User: The target is a peptidoglycan binding-like domain-containing protein from Rhodobacterales: MTRLIAPFAALALLATAGCEETISDPPYLAVWSEPEIVRAEDPRAPPNARPGSCWGRDVTPAVLETVTEQIMVQPPEVLADGTVTSPGIFRTEQQQRIVKERRETWFETPCPHIWTEEFTASVQRALKVRGLFFGPVTGIHDARTRAAIRRYQKAGGLDSVILSLESARRLGLVAVEREE

The starting nanobody is: QVQLVESGGGSVQAGGSLRLSCVASGDTFSITVMGWFRQAPGKEREGVAALRTYSGKTYYADSVKGRFTVSLDNAKNTVYLQMNSLKPEDTALYYCAARADYYSPSSGYRRTIYWGQGTQVTVSA

This is the structural model for those sequences.
Amino acid sequence: MTRLIAPFAALALLATAGCEETISDPPYLAVWSEPEIVRAEDPRAPPNARPGSCWGRDVTPAVLETVTEQIMVQPPEVLADGTVTSPGIFRTEQQQRIVKERRETWFETPCPHIWTEEFTASVQRALKVRGLFFGPVTGIHDARTRAAIRRYQKAGGLDSVILSLESARRLGLVAVEREE
Amino acid sequence: QVQLVESGGGSVQAGGSLRLSCVASGDTFSITVMGWFRQAPGKEREGVAALRTYSGKTYYADSVKGRFTVSLDNAKNTVYLQMNSLKPEDTALYYCAARADYYSPSSGYRRTIYWGQGTQVTVSA
């Protein structure tokens, strides 16, 4: 009951002030905030995935709505002739209900090994020029960089912090395939 | 909503073993990560182990790697933490956690972390 101490998200952001050289969270912490990326060889990967490719998920999460329900606490008292002698007692409650189920769609993304300091800095610069990345170009694939990626991609219909291969090409960060 | 109920805590001598369980109920199909955190007296809460529910991939803090095993029984919506070769420094309040992913029309994509009440593990020398 007294377990409401865990506004847990603040832990990842405010460790130190000033000249923070924050290293990415270790994997056992990162998994709580980072979207899942799979390699083509993973059994979960899309069928016909190109060998050596990596895939992120675009998740349509469960949609929640607050519904108001009346809960009968005591039934009405009704005579044999239908006359109501005592009305029912009801309590109004609000509950969250899932009204649309979770769905997932896969998209190709640069594999993790491509995220060198230089590549990451290039992503940051491209997004900074577009007014989407705020802060210094560090070459660190941090929360600021991930938020900027999401802002860029959301306009194109991909609400994800995972850089799509399509977005990387549009930003000029990955070579466009030669037309044949 | 997701509710998490832990069990299996207790006292044990160094070198012993314990198995923690955490049963999830409610909106369990939205859960994408389950795992365990712990908090020793006077210290910050730290991650211990985590598991991605779709892939089964597991993650461990360096301090427990090789000694602890996290696993999931999907049929029962139950995550386990098998703790072997326990040390006095493993003494802590252990919390089950679950990450669920939701979409809210008013705020967009949302990640929510649900927490259990915690179960005490005490390892004596």

Where do they meet?

Expert: Mainly at the target's helical Tyr28, Val31 and Trp32, and the nearby loop residues Pro27, Glu34 and Glu36. Numbering runs sequentially along each chain, with no antibody scheme. All structures and binding changes here are computed, not measured. Each round is compared with the reference, the best design so far.

User: The first replacement is Tyr59 to Trp, in CDR2. The tyrosine rests against target Pro27, Tyr28 and Val31.

Expert: Computed binding goes down. No reliable pose emerges; the larger ring may fit poorly here.

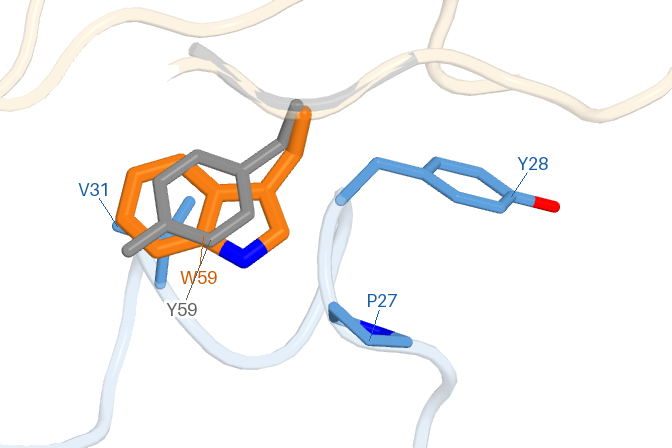
Tyr59 to Trp near target Pro27, Tyr28 and Val31, with the old side chain gray, the new orange and the target blue. Only one of the repeated predictions is pictured each time, with dashes for its possible hydrogen bonds; the text counts only contacts that most of the models share.

User: What about Tyr54 to Phe in CDR2, with Arg111 to Ser in CDR3? Tyr54 has no stable contact, while Arg111 hydrogen-bonds to target Ser33's backbone.

Expert: The predicted effect is positive, and both join the reference. The pose shifts, Ser111 makes no lasting contact, and Phe54 meets target Ile37, Trp115, His141 and Ile162. That largely nonpolar patch plausibly suits phenylalanine, but this round cannot separate the two replacements.

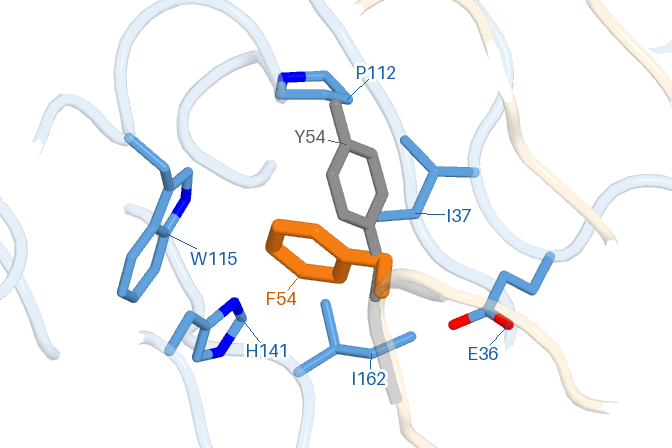
Tyr54 to Phe near target Ile37, Trp115, His141 and Ile162.

User: Next is Arg99 to Val, in CDR3. The arginine lies against target Trp32 and Ser33 and hydrogen-bonds to their backbones, close to the like-charged target Arg44.

Expert: The calculation disfavors it. The pose shifts and valine keeps only the Trp32 packing, so the lost polar contacts may matter.

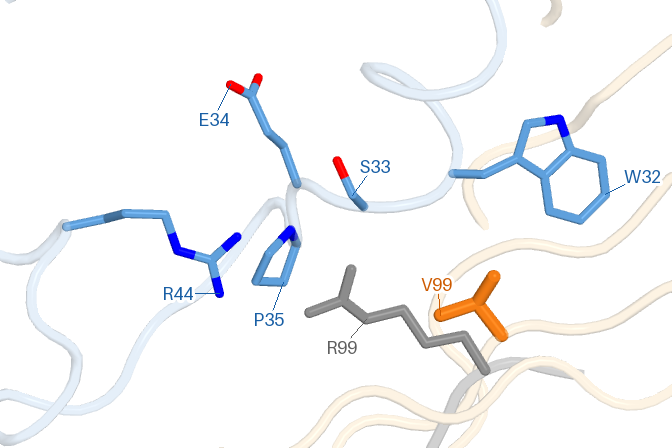
Arg99 to Val near target Trp32, Ser33 and Arg44.

User: And Ser55 to Asn, in CDR2? Its backbone hydrogen-bonds to target Glu36 and Arg146, and its hydroxyl to Glu36.

Expert: This is predicted to be very harmful. No dependable pose is found, perhaps because an amide cannot reproduce serine's close-range geometry.

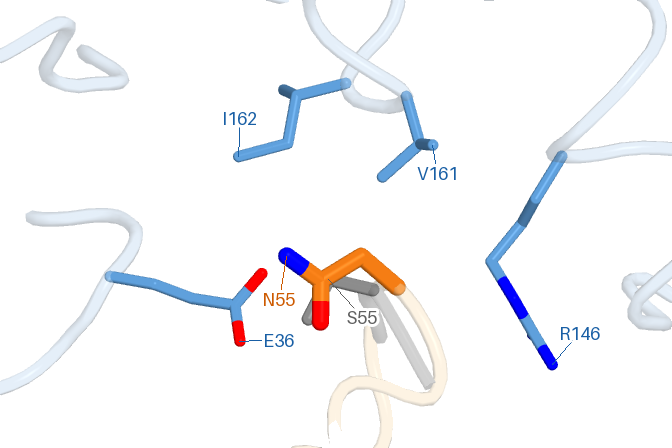
Ser55 to Asn near target Glu36 and Arg146.

User: How about Phe54 to Asn, replacing the ring against target Ile37, Trp115, His141 and Ile162?

Expert: Computed binding falls. The nanobody sits differently, with asparagine just grazing target Glu36 and Val59. A small polar group probably cannot cover the ring's patch.

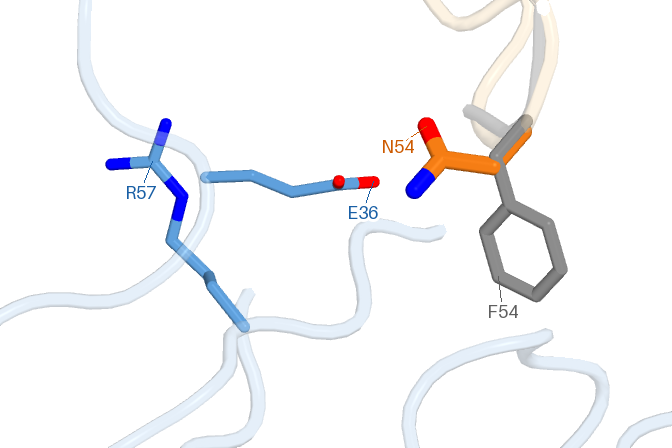
Phe54 to Asn near target Glu36 and Arg57.

User: What if Arg99, with its bonds to target Trp32 and Ser33, becomes Thr?

Expert: The predicted effect is about neutral, and the reference stays. In a shifted pose, threonine only brushes Trp32. Arginine's bonds thus seem dispensable, and the contacts don't explain why threonine fares better than valine.

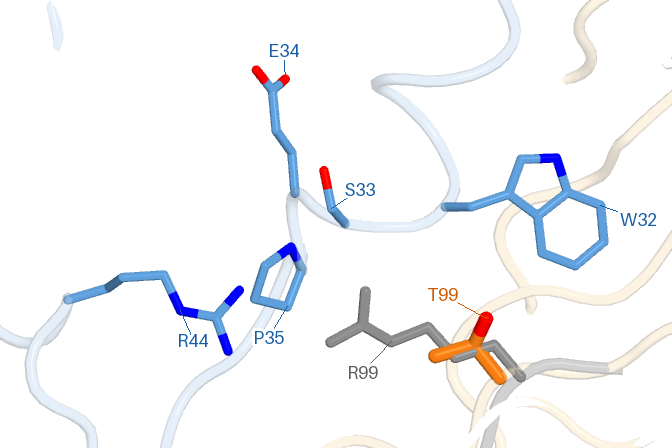
Arg99 to Thr near target Trp32, Ser33 and Arg44.

User: Now Phe29 to Lys in CDR1, with Tyr109 to Asn in CDR3. Phe29 skims target Pro112 and His113, and Tyr109 leans on target Asp42.

Expert: The pair is strongly disfavored by the calculation. No trustworthy pose remains, and either lost ring could be responsible.

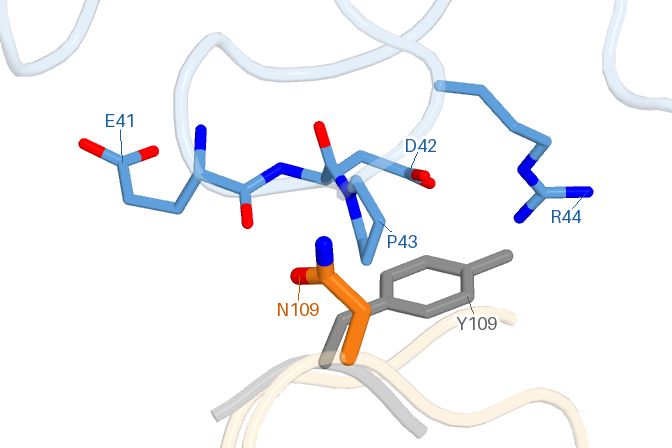
Tyr109 to Asn near target Glu41, Asp42, Pro43 and Arg44.

User: And Ser55 to Gly, with Ala97 to Val in CDR3? Ser55 bonds to target Glu36 and Arg146, while Ala97 touches target Trp32.

Expert: Computed binding drops, with no convincing pose. Glycine lacks the hydroxyl and valine may crowd Trp32, but neither is isolated.

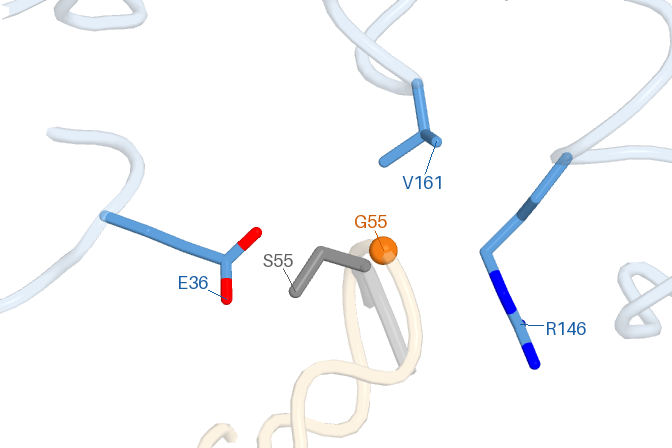
Ser55 to Gly near target Glu36, Arg146 and Val161.

User: What does Phe54 to Gly do at the patch around target Ile37 and Trp115?

Expert: Its predicted effect is negative. The pose is uncertain, consistent with the ring serving as an anchor.

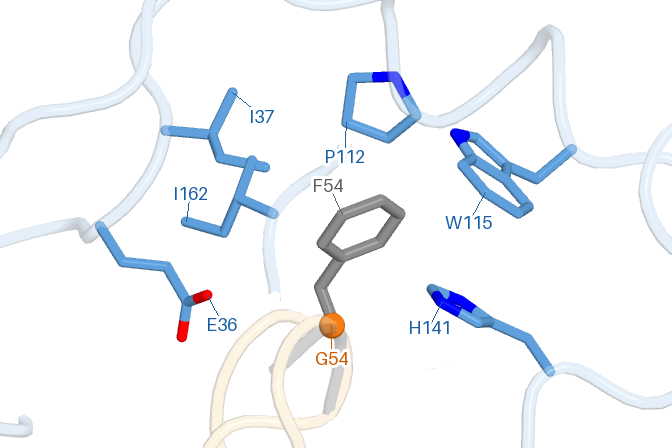
Phe54 to Gly near target Ile37, Trp115, His141 and Ile162.

User: Then Tyr59 to Ile? In the reference, the tyrosine packs only against target Val31.

Expert: Computed binding goes up, and Ile59 enters the reference. With a shift in pose, it reaches target Pro26, Pro27, Tyr28 and Val31. A compact, branched hydrocarbon seems to fit this nonpolar surface better than tyrosine or tryptophan.

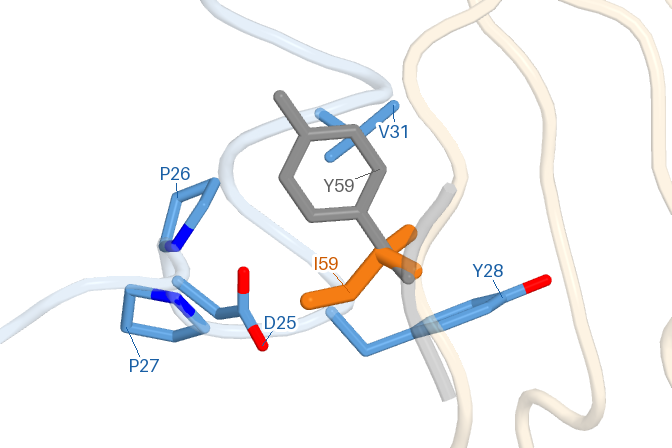
Tyr59 to Ile near target Pro26, Pro27, Tyr28 and Val31.

User: What about Ser55 to Tyr, at the hydrogen bonds with target Glu36 and Arg146?

Expert: Computed binding falls sharply. Tyrosine lies against target Glu36, Val161 and Ile162, but the hydrogen bonds vanish, and the shifted binder's Phe54 leaves target Ile37. The added packing apparently cannot compensate.

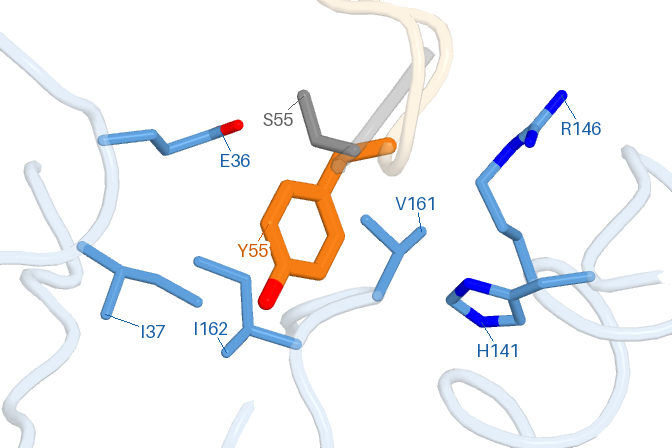
Ser55 to Tyr near target Glu36, Arg146, Val161 and Ile162.

User: Next, Gly35 to Ile, in CDR1. The glycine makes only glancing contact with target Trp32.

Expert: It is predicted to be harmful. Isoleucine reaches target Leu29, and binder Ile59 gains target Trp32. However, binder Trp36 and Phe37 lose target Tyr28, and binder Val33 loses target Val31. The bulk probably pushes this face out of position.

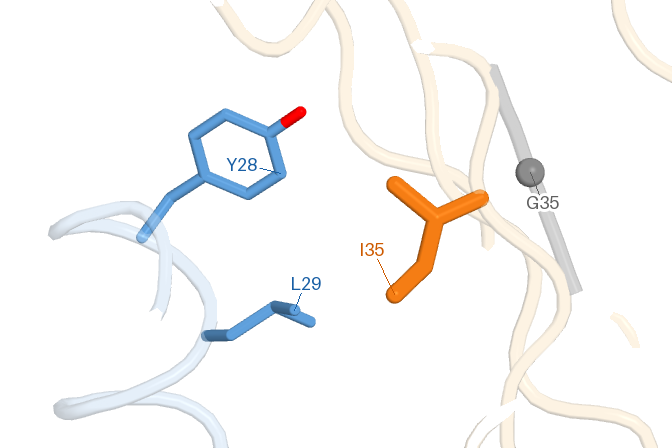
Gly35 to Ile near target Tyr28 and Leu29.

User: And Pro105 to Gly, in CDR3? The proline has no consistent target contact.

Expert: The calculation favors it, so the reference takes Gly105. Glycine itself hardly touches target Glu41, but binder Tyr103 now hydrogen-bonds to target Arg39's backbone and to Asp42, which it also packs against. Removing proline's constraint may let the loop settle.

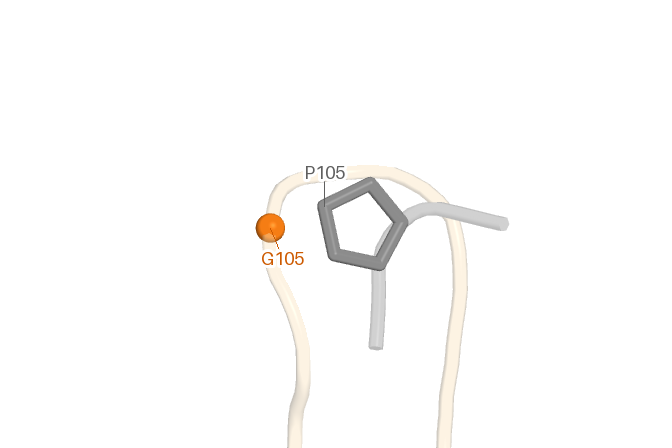
Pro105 to Gly, with no target residue near enough to be drawn.

User: How about Ser55 to Glu, in place of the serine bonded to target Glu36 and Arg146?

Expert: The predicted effect is strongly negative. The pose moves, glutamate finds no stable partner, and binder Arg52 loses target Glu34 and Glu36, though contacts form elsewhere. Repulsion from Glu36 may contribute, but neutral Asn and Tyr also fare badly, suggesting size matters.

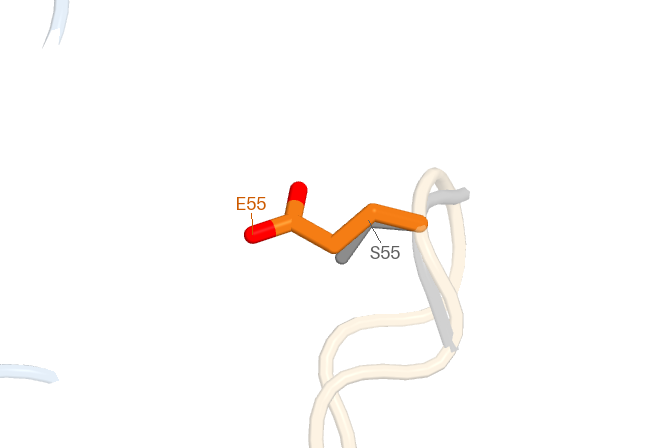
Ser55 to Glu, with no target residue near enough to be drawn.

User: And Phe54 to Tyr? The ring currently contacts target Ile37, Pro112, Trp115 and His141.

Expert: Computed binding declines, so Phe54 stays. Tyrosine keeps most of the patch, trades Pro112 for Ile162 and adds a backbone bond to target Glu36, while binder Tyr109 gains packing on target Arg44. These contacts don't explain the decline; burying a hydroxyl may be costly.

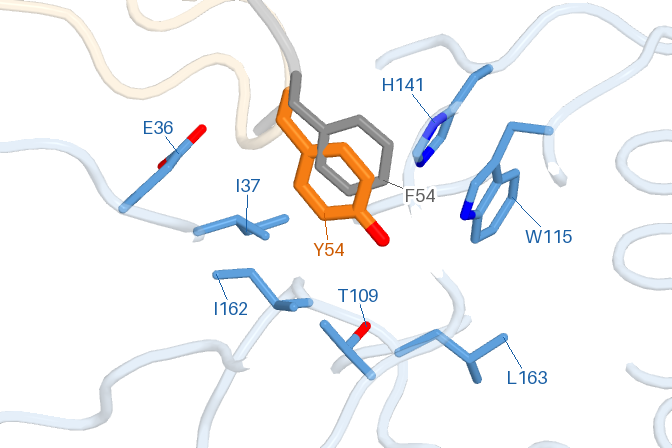
Phe54 to Tyr near target Glu36, Ile37, Trp115, His141 and Ile162.

User: Which design comes out best overall?

Expert: The one carrying Tyr54 to Phe, Tyr59 to Ile, Pro105 to Gly and Arg111 to Ser: QVQLVESGGGSVQAGGSLRLSCVASGDTFSITVMGWFRQAPGKEREGVAALRTFSGKTIYADSVKGRFTVSLDNAKNTVYLQMNSLKPEDTALYYCAARADYYSGSSGYRSTIYWGQGTQVTVSA

Its computed binding is far above the starting design's, with moderate confidence in the modelled interface.

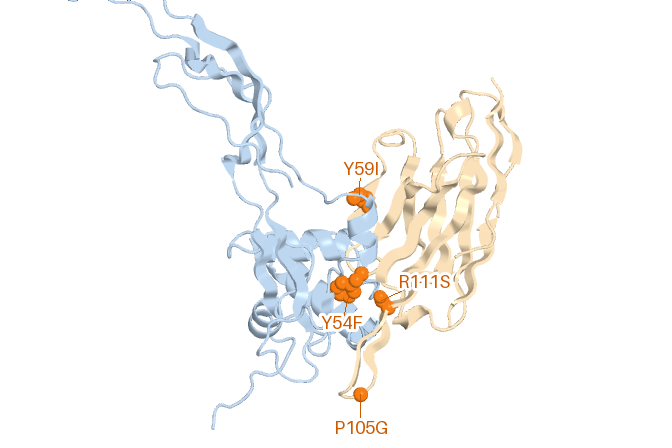
The final complex, with the target pale blue, the nanobody pale orange and the changed side chains as orange spheres.

User: So what does this target want from a binder?

Expert: The predictions favor nonpolar cover for target Tyr28, Val31 and Trp32, supplied by binder Val33, Phe37, Ala50, Ile59, Ala97 and Ile113. In CDR2, they favor phenylalanine at 54 against target Ile37, Pro112, Trp115 and His141, serine at 55 bonding to target Glu36 and Arg146, and isoleucine over an aromatic ring at 59.

In CDR3, glycine is favored over proline at 105, apparently helping Tyr103 reach target Arg39 and Asp42. Position 99 accepts arginine or threonine, while valine is disfavored.

The predictions argue against bulk at binder position 35, larger or acidic residues at 55, and small or polar ones at 54. They also disfavor losing binder Phe29 and Tyr109 together.